Designing a minibinder for a Stenotrophomonas heat-shock protein

Target, a Stenotrophomonas heat-shock protein: MSRYFSPLRVGGQLVDLSHLEPFTIIIQSEKVGKPLRTAITFTNHCFSASHGDLPHPPGDEAIWDGGKMRTFCATRYRLSHALPQVIRSLPERKVILAAHGSTWVHTLTIENPDGPYHLFLTVKRSPKEKRAWQDVDVIVESAYPETRNAPSTTGSRRPFVLVCGDAYLSNPQKPKKKRKR

Starting binder: MSEIEKLYNAFIMLDNMLENPKRYAKSDIEGKFEEITLEKLEEVFKDQPKEEAIEQLEALLKRLEKRSKKGSYPALDKLIKNVKKLLKKYKKK

Here is the predicted structure of the unmutated complex.
């Protein structure tokens, strides 16, 4: 059976990742004047962490982000089971445009009993080659609970529906510095 | 999950297979091409404005033909023919 993420070997067990299969949501966009076929994909950052000071455990399957190895993260994996439902709720939510490393992403923080869960999204018009079946690409670039890496907030909150509409029209919101008012 | 959402998801997975062919068995890629029938293509485009449907189908056709130059899949050839058939239908109006 072919999957977007193959089952991952972790400590001698196969970890199922089928909850992170891509899916489509339909965003009703008054700004664009039509429903937007919005493709949702996840990255392996949703269940892995940077391979930093910790060695990759023997018996764990390597997780690759391009040429960079990552280590399976049990905490991120457990929390990632909430991602499909959170993402399907986006049409009713607002997101914040924030800097994240060298890029700009839209962020959403979910408050859990155990602390925050930060989602980092890119929202772009689908490239011409994909427009037969989708209008907007939403990539969940990462999702994690860590407060030390909480997103920088430099923009205003916007309805996710408007973010998708702006992306489709190739007029995405640009980051703005806060001003005294 | 609605049937139209399943069709969109099949396209998303096909796209992933085309971008990462070494990750998948050739039979799985063939099977995914076979899932995209003429009837399913018609369903995807039934509510799209005619001019948008033509543009989308032309872009899809160009992509599939470019992929066909890299290797041969019998099911890809059939998908290309079905895309051409639907384009002809839209352009006759």

All structures here are computed models, and all binding outcomes are predictions drawn from them, not measurements.

Asn9Met + Phe45Met in the starting binder, the first parent: keep or toss, binding-wise?

Prediction: Toss; binding worsens sharply. In helix 1, Asn9 hydrogen-bonds to target Thr24, including its backbone. Methionine cannot replace those bonds, which may explain why the binder shifts. In helix 3, Met45 still meets target Ala132, as phenylalanine does.

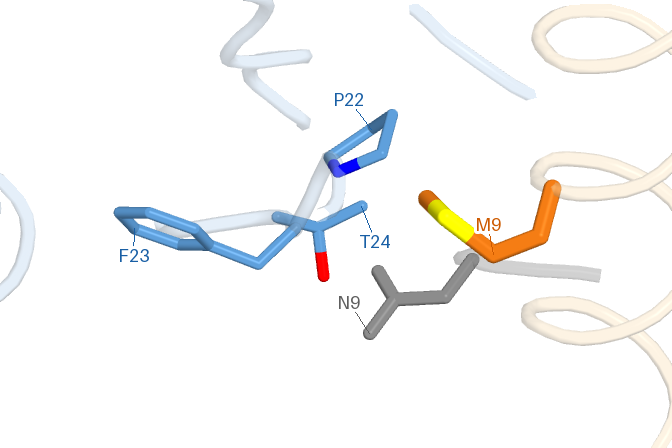
Asn9Met beside target Pro22, Phe23 and Thr24, with the old side chain gray, the new one orange and target residues blue. In every panel, a dashed line is a polar contact in that particular model; the discussion ignores those that don't recur across predictions.

Is the Arg23Gln + Glu52Ala variant a stronger or weaker binder than the parent?

Prediction: Much weaker. The parent's loop residue Arg23 hydrogen-bonds to the backbone of target Tyr4, and Glu52 in helix 4 forms a salt bridge with target Lys34. Removing both charges may cost both links, but the variant cannot be placed reliably, so its contacts are unknown.

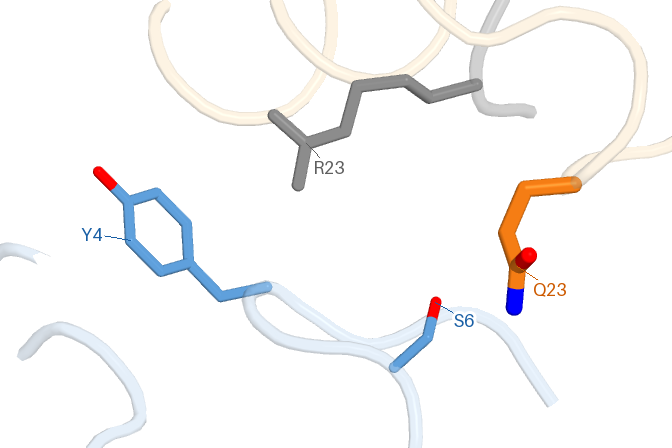
Arg23Gln near target Tyr4 and Ser6, with the variant laid onto the parent's pose.

True or false: Tyr8Leu + Tyr24His would boost the binder's affinity for the target.

Prediction: False; affinity falls steeply. Tyr8 in helix 1 spans target Thr24, Arg37 and Trp133, while leucine reaches only Trp133. In the loop, His24 merely grazes target Arg3, losing tyrosine's backbone hydrogen bond there, and binder Arg23 loses its own. The smaller side chains probably cover too little surface.

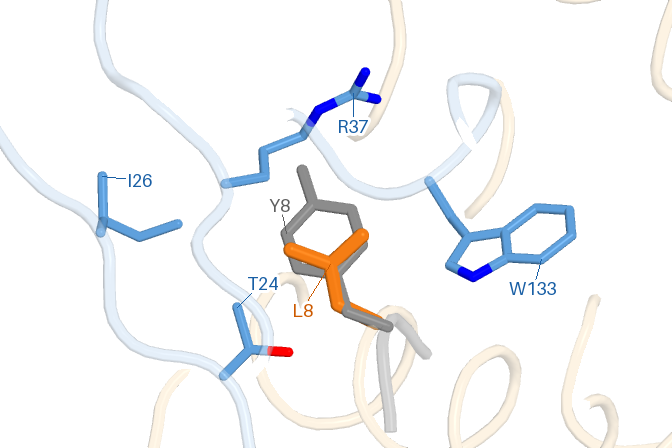
Tyr8Leu among target Thr24, Ile26, Arg37 and Trp133.

Quick sanity check on Met1Gln + Ile12His: gain, loss, or wash?

Prediction: Gain, and this becomes the parent. At the binder's tip, Gln1 hydrogen-bonds to the backbone of target Thr24, whereas methionine only brushes target Arg88. In helix 1, His12 keeps isoleucine's contact with target Ala39 and trades Pro22 for Ile40. Binder Glu5 also gains a backbone hydrogen bond to target Ile26. Polar groups seem to suit these strands, though neither mutation is tested alone.

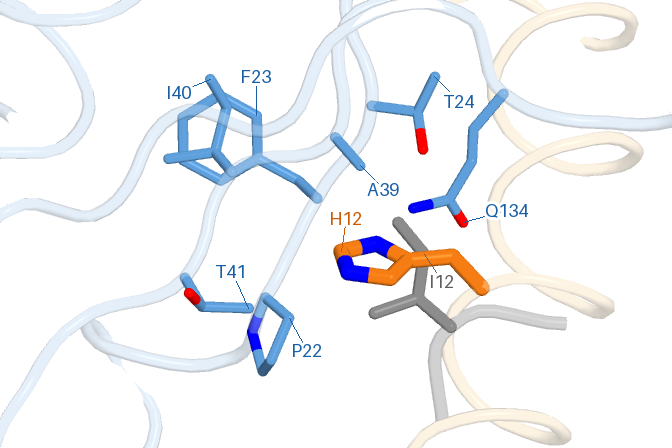
Ile12His near target Pro22, Ala39, Ile40 and Thr41.

Asp15Glu + Ala59Leu: keep or toss?

Prediction: Toss; binding is far worse. Glu15 in helix 1 adds contact with target Trp133 but loses aspartate's salt bridge to target Lys130. Leu59 in helix 4 meets target Lys128, where alanine only skims Glu129. Binder Tyr24 loses its hold on target Arg3 and Tyr4, so the larger side chains may be unseating the loop.

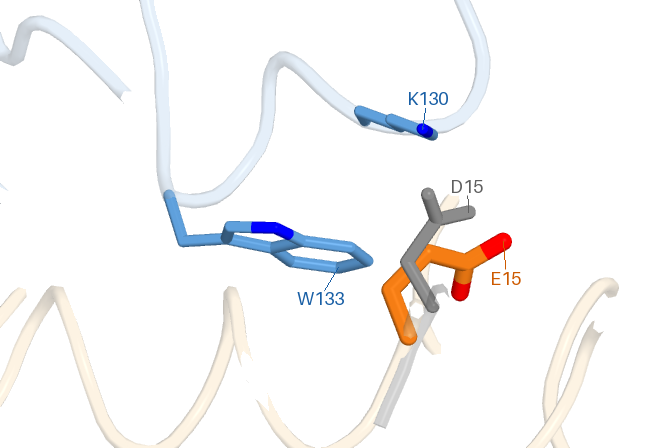
Asp15Glu beside target Lys130 and Trp133.

Does Met13Phe + Tyr24Arg bind more strongly or more weakly than the parent?

Prediction: Far more weakly. Position 13 in helix 1 leaves target Pro22 for Ser2 and Arg3. Arg24 hydrogen-bonds to target Tyr4 but gives up tyrosine's contact with Arg3. The binder shifts and its Arg23 loses the backbone bond, which the new contacts apparently cannot repay.

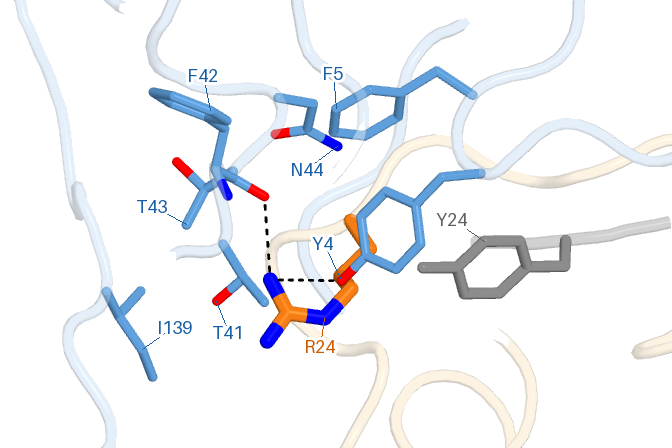
Tyr24Arg near target Tyr4, Phe5 and Thr41, with the parent laid onto the new pose.

True or false: Ile4Glu + Ala59Ser would raise affinity.

Prediction: True, affinity goes up, giving a new parent. Early in helix 1, Glu4 rests against target Ile26, whereas isoleucine has no lasting contact. Ser59, like alanine, hardly reaches target Glu129. The added contact may help, though it is thin evidence for crediting either mutation.

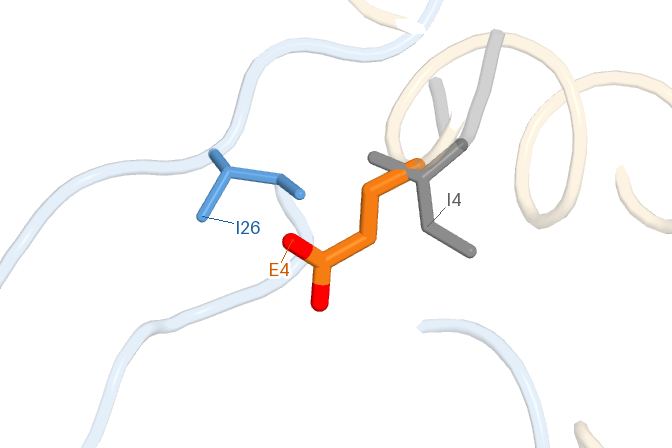
Ile4Glu beside target Ile26.

Asn16Phe + Gln48Phe: gain, loss, or wash?

Prediction: Loss. Phe16 in helix 1 lies against target Tyr4 and Thr41, where asparagine only brushes Pro22. In a loop, Phe48 adds target Arg131 to glutamine's contact with Ala132. Binder Glu4 leaves target Ile26, but with so much contact gained, the cause of the decline is unclear.

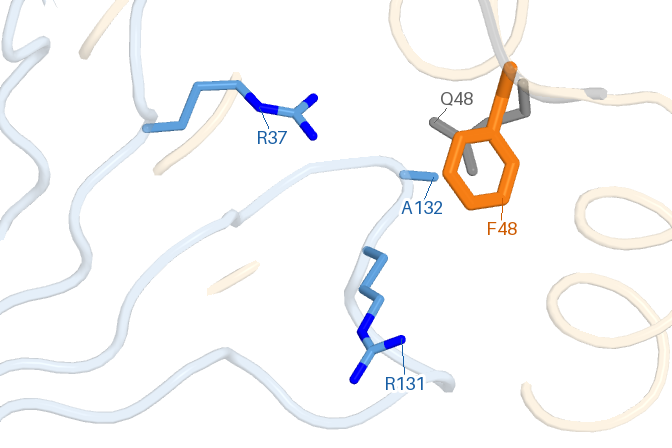
Gln48Phe near target Arg37, Arg131 and Ala132.

Keep or toss Asp28Ser + Gln48Tyr?

Prediction: Either; binding is about unchanged, and the parent stays. Ser28 in helix 2 retains aspartate's hydrogen bond to the backbone of target Met1 but touches less. Tyr48, which has the hydroxyl phenylalanine lacks, hydrogen-bonds to target Arg37 and the backbones of Arg131 and Ala132. Losses elsewhere, including binder Asp15's salt bridge, may offset these gains.

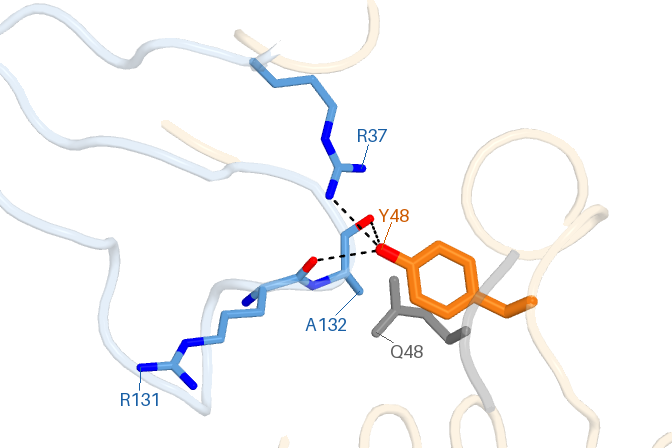
Gln48Tyr near target Arg37, Arg131 and Ala132.

Is Gln1Gly + Glu55Asp stronger or weaker than the parent?

Prediction: Neither, about on par, so the parent is retained. Gln1 by now only grazes the target, as does glycine. In helix 4, the shorter Asp55 loses glutamate's salt bridge to target Lys128, suggesting that this bridge is dispensable.

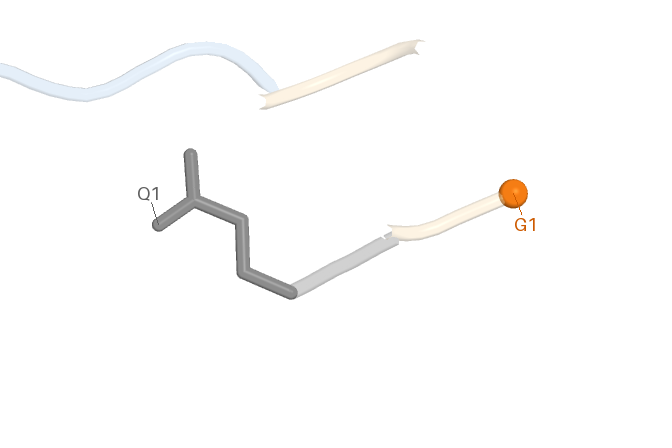
Gln1Gly, with the parent laid onto the new pose and no target residue close enough to draw.

True or false: Val44Lys + Glu55Gln would improve affinity.

Prediction: False; affinity drops a long way. Val44 in helix 3 sits against target Ala132 and Trp133, while lysine makes no stable contact. Gln55 loses the bridge to target Lys128, but Asp55 does so harmlessly. The likelier cause is therefore a charge replacing valine at a nonpolar patch.

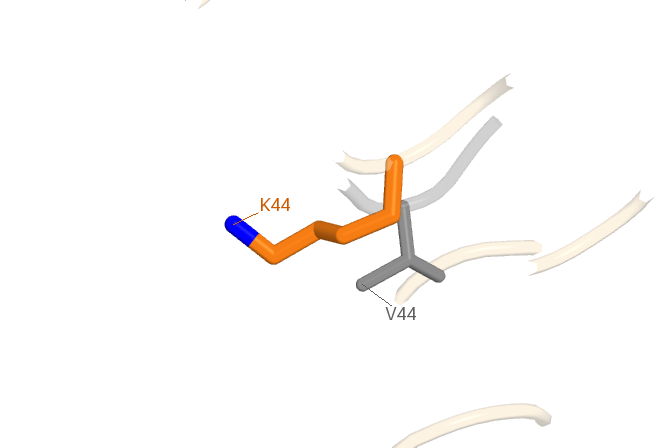
Val44Lys, with the parent laid onto the new pose and no target residue within drawing range.

Quick check on Phe11Gln + Asp28Gly: gain, loss, or wash?

Prediction: A heavy loss. The parent's Phe11 in helix 1 leans on target Trp133, and its Asp28 engages target Met1 and Ser2. Glutamine removes an aromatic ring and glycine may loosen helix 2, but these are guesses because the variant has no dependable modeled position.

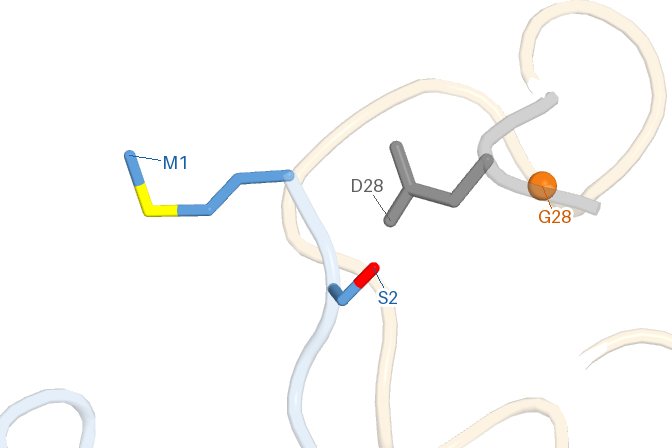
Asp28Gly near target Met1 and Ser2, with the variant laid onto the parent's pose.

Phe11Tyr + Tyr24Met: keep or toss?

Prediction: Toss; binding suffers badly. Tyr11 preserves the contact with target Trp133. Met24, however, scarcely touches target Ser2 and Arg3 and loses Tyr4, all of which tyrosine covers. Binder Arg23 again loses its backbone bond. As with histidine and arginine at 24, this suggests that tyrosine helps seat the loop.

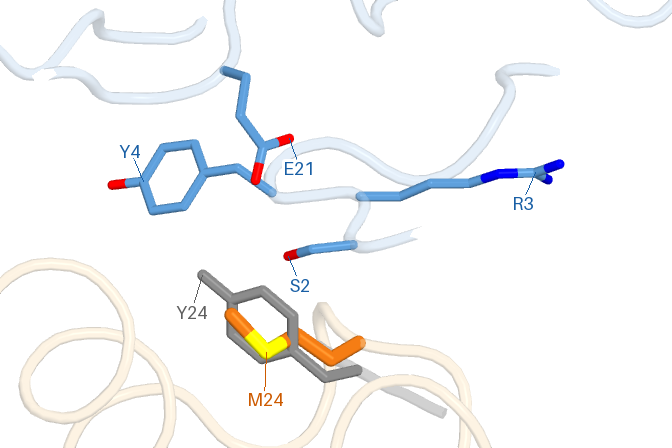
Tyr24Met near target Ser2, Arg3 and Tyr4.

Is the Asn9Val + Asp15Asn variant stronger or weaker than the parent?

Prediction: Much weaker. Val9 still touches target Phe23 but, like methionine, cannot reproduce asparagine's hydrogen bonds to target Thr24. Binder Glu5 also loses its bond to target Ile26. Neutral Asn15 gains target Trp133 and gives up the Lys130 salt bridge. Another variant tolerates losing that bridge, so position 9 is the stronger suspect.

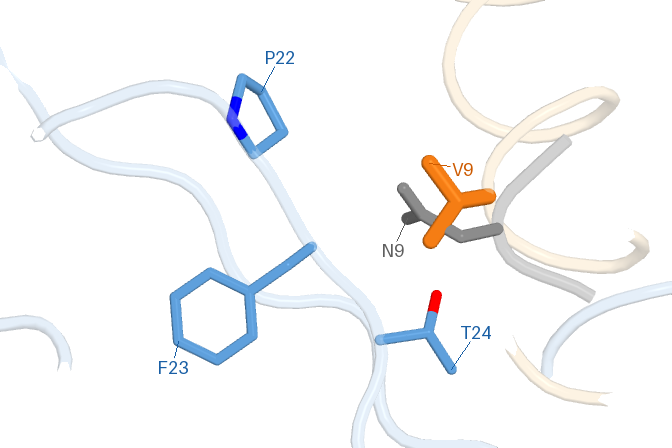
Asn9Val beside target Pro22, Phe23 and Thr24.

True or false: Lys32Leu + Gln56Ile would boost affinity.

Prediction: True, affinity rises, and both mutations are kept. Leu32 in helix 2 meets target Arg3, where lysine makes no lasting contact and may be repelled. In helix 4, Ile56 trades glutamine's backbone hydrogen bond to target Lys128 for contact with Glu129, Ala132 and Trp133, plausibly burying more nonpolar surface. Binder His12 also gains hydrogen bonds to target Ile40 and Thr41.

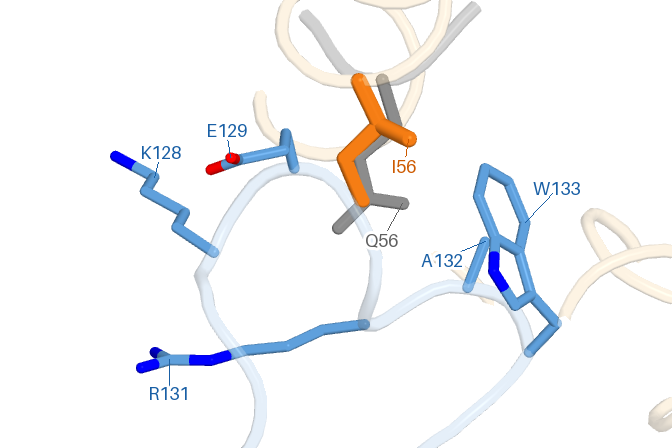
Gln56Ile among target Lys128, Glu129, Ala132 and Trp133.

The best design carries Met1Gln + Ile4Glu + Ile12His + Lys32Leu + Gln56Ile + Ala59Ser. It has a confidently modeled interface and is predicted to bind far better than the starting binder.

Final binder: QSEEEKLYNAFHMLDNMLENPKRYAKSDIEGLFEEITLEKLEEVFKDQPKEEAIEILESLLKRLEKRSKKGSYPALDKLIKNVKKLLKKYKKK

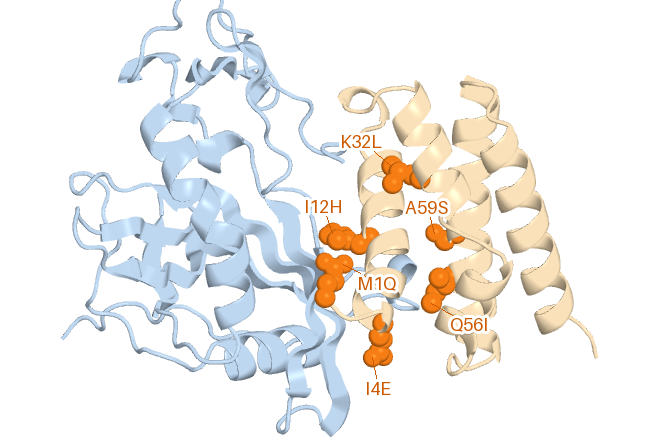
The final complex, with the target pale blue, the binder pale orange and side chains that differ from the start as orange spheres.

What does this target want from a binder? Mutations come in pairs here, so single-position preferences are inferences. Along the target's strands, the predictions favor hydrogen-bonding side chains in helix 1: Asn9 at target Thr24, Glu5 at target Ile26, and His12 at target Ile40 and Thr41. Around target Trp133 and neighboring Ala132, they favor aromatic or nonpolar ones: the binder's Tyr8, Phe11, Val44, Phe45 and Ile56. At target Arg3 and Tyr4, they favor the binder's Arg23, Tyr24 and Leu32.

The predictions disfavor nonpolar residues at binder position 9, a charge at 44, and replacing Tyr24. Both replacements of Asp15 also fare poorly, while positions 1 and 55 appear more forgiving. Extra aromatic contact at 16 and 48 brings no predicted gain.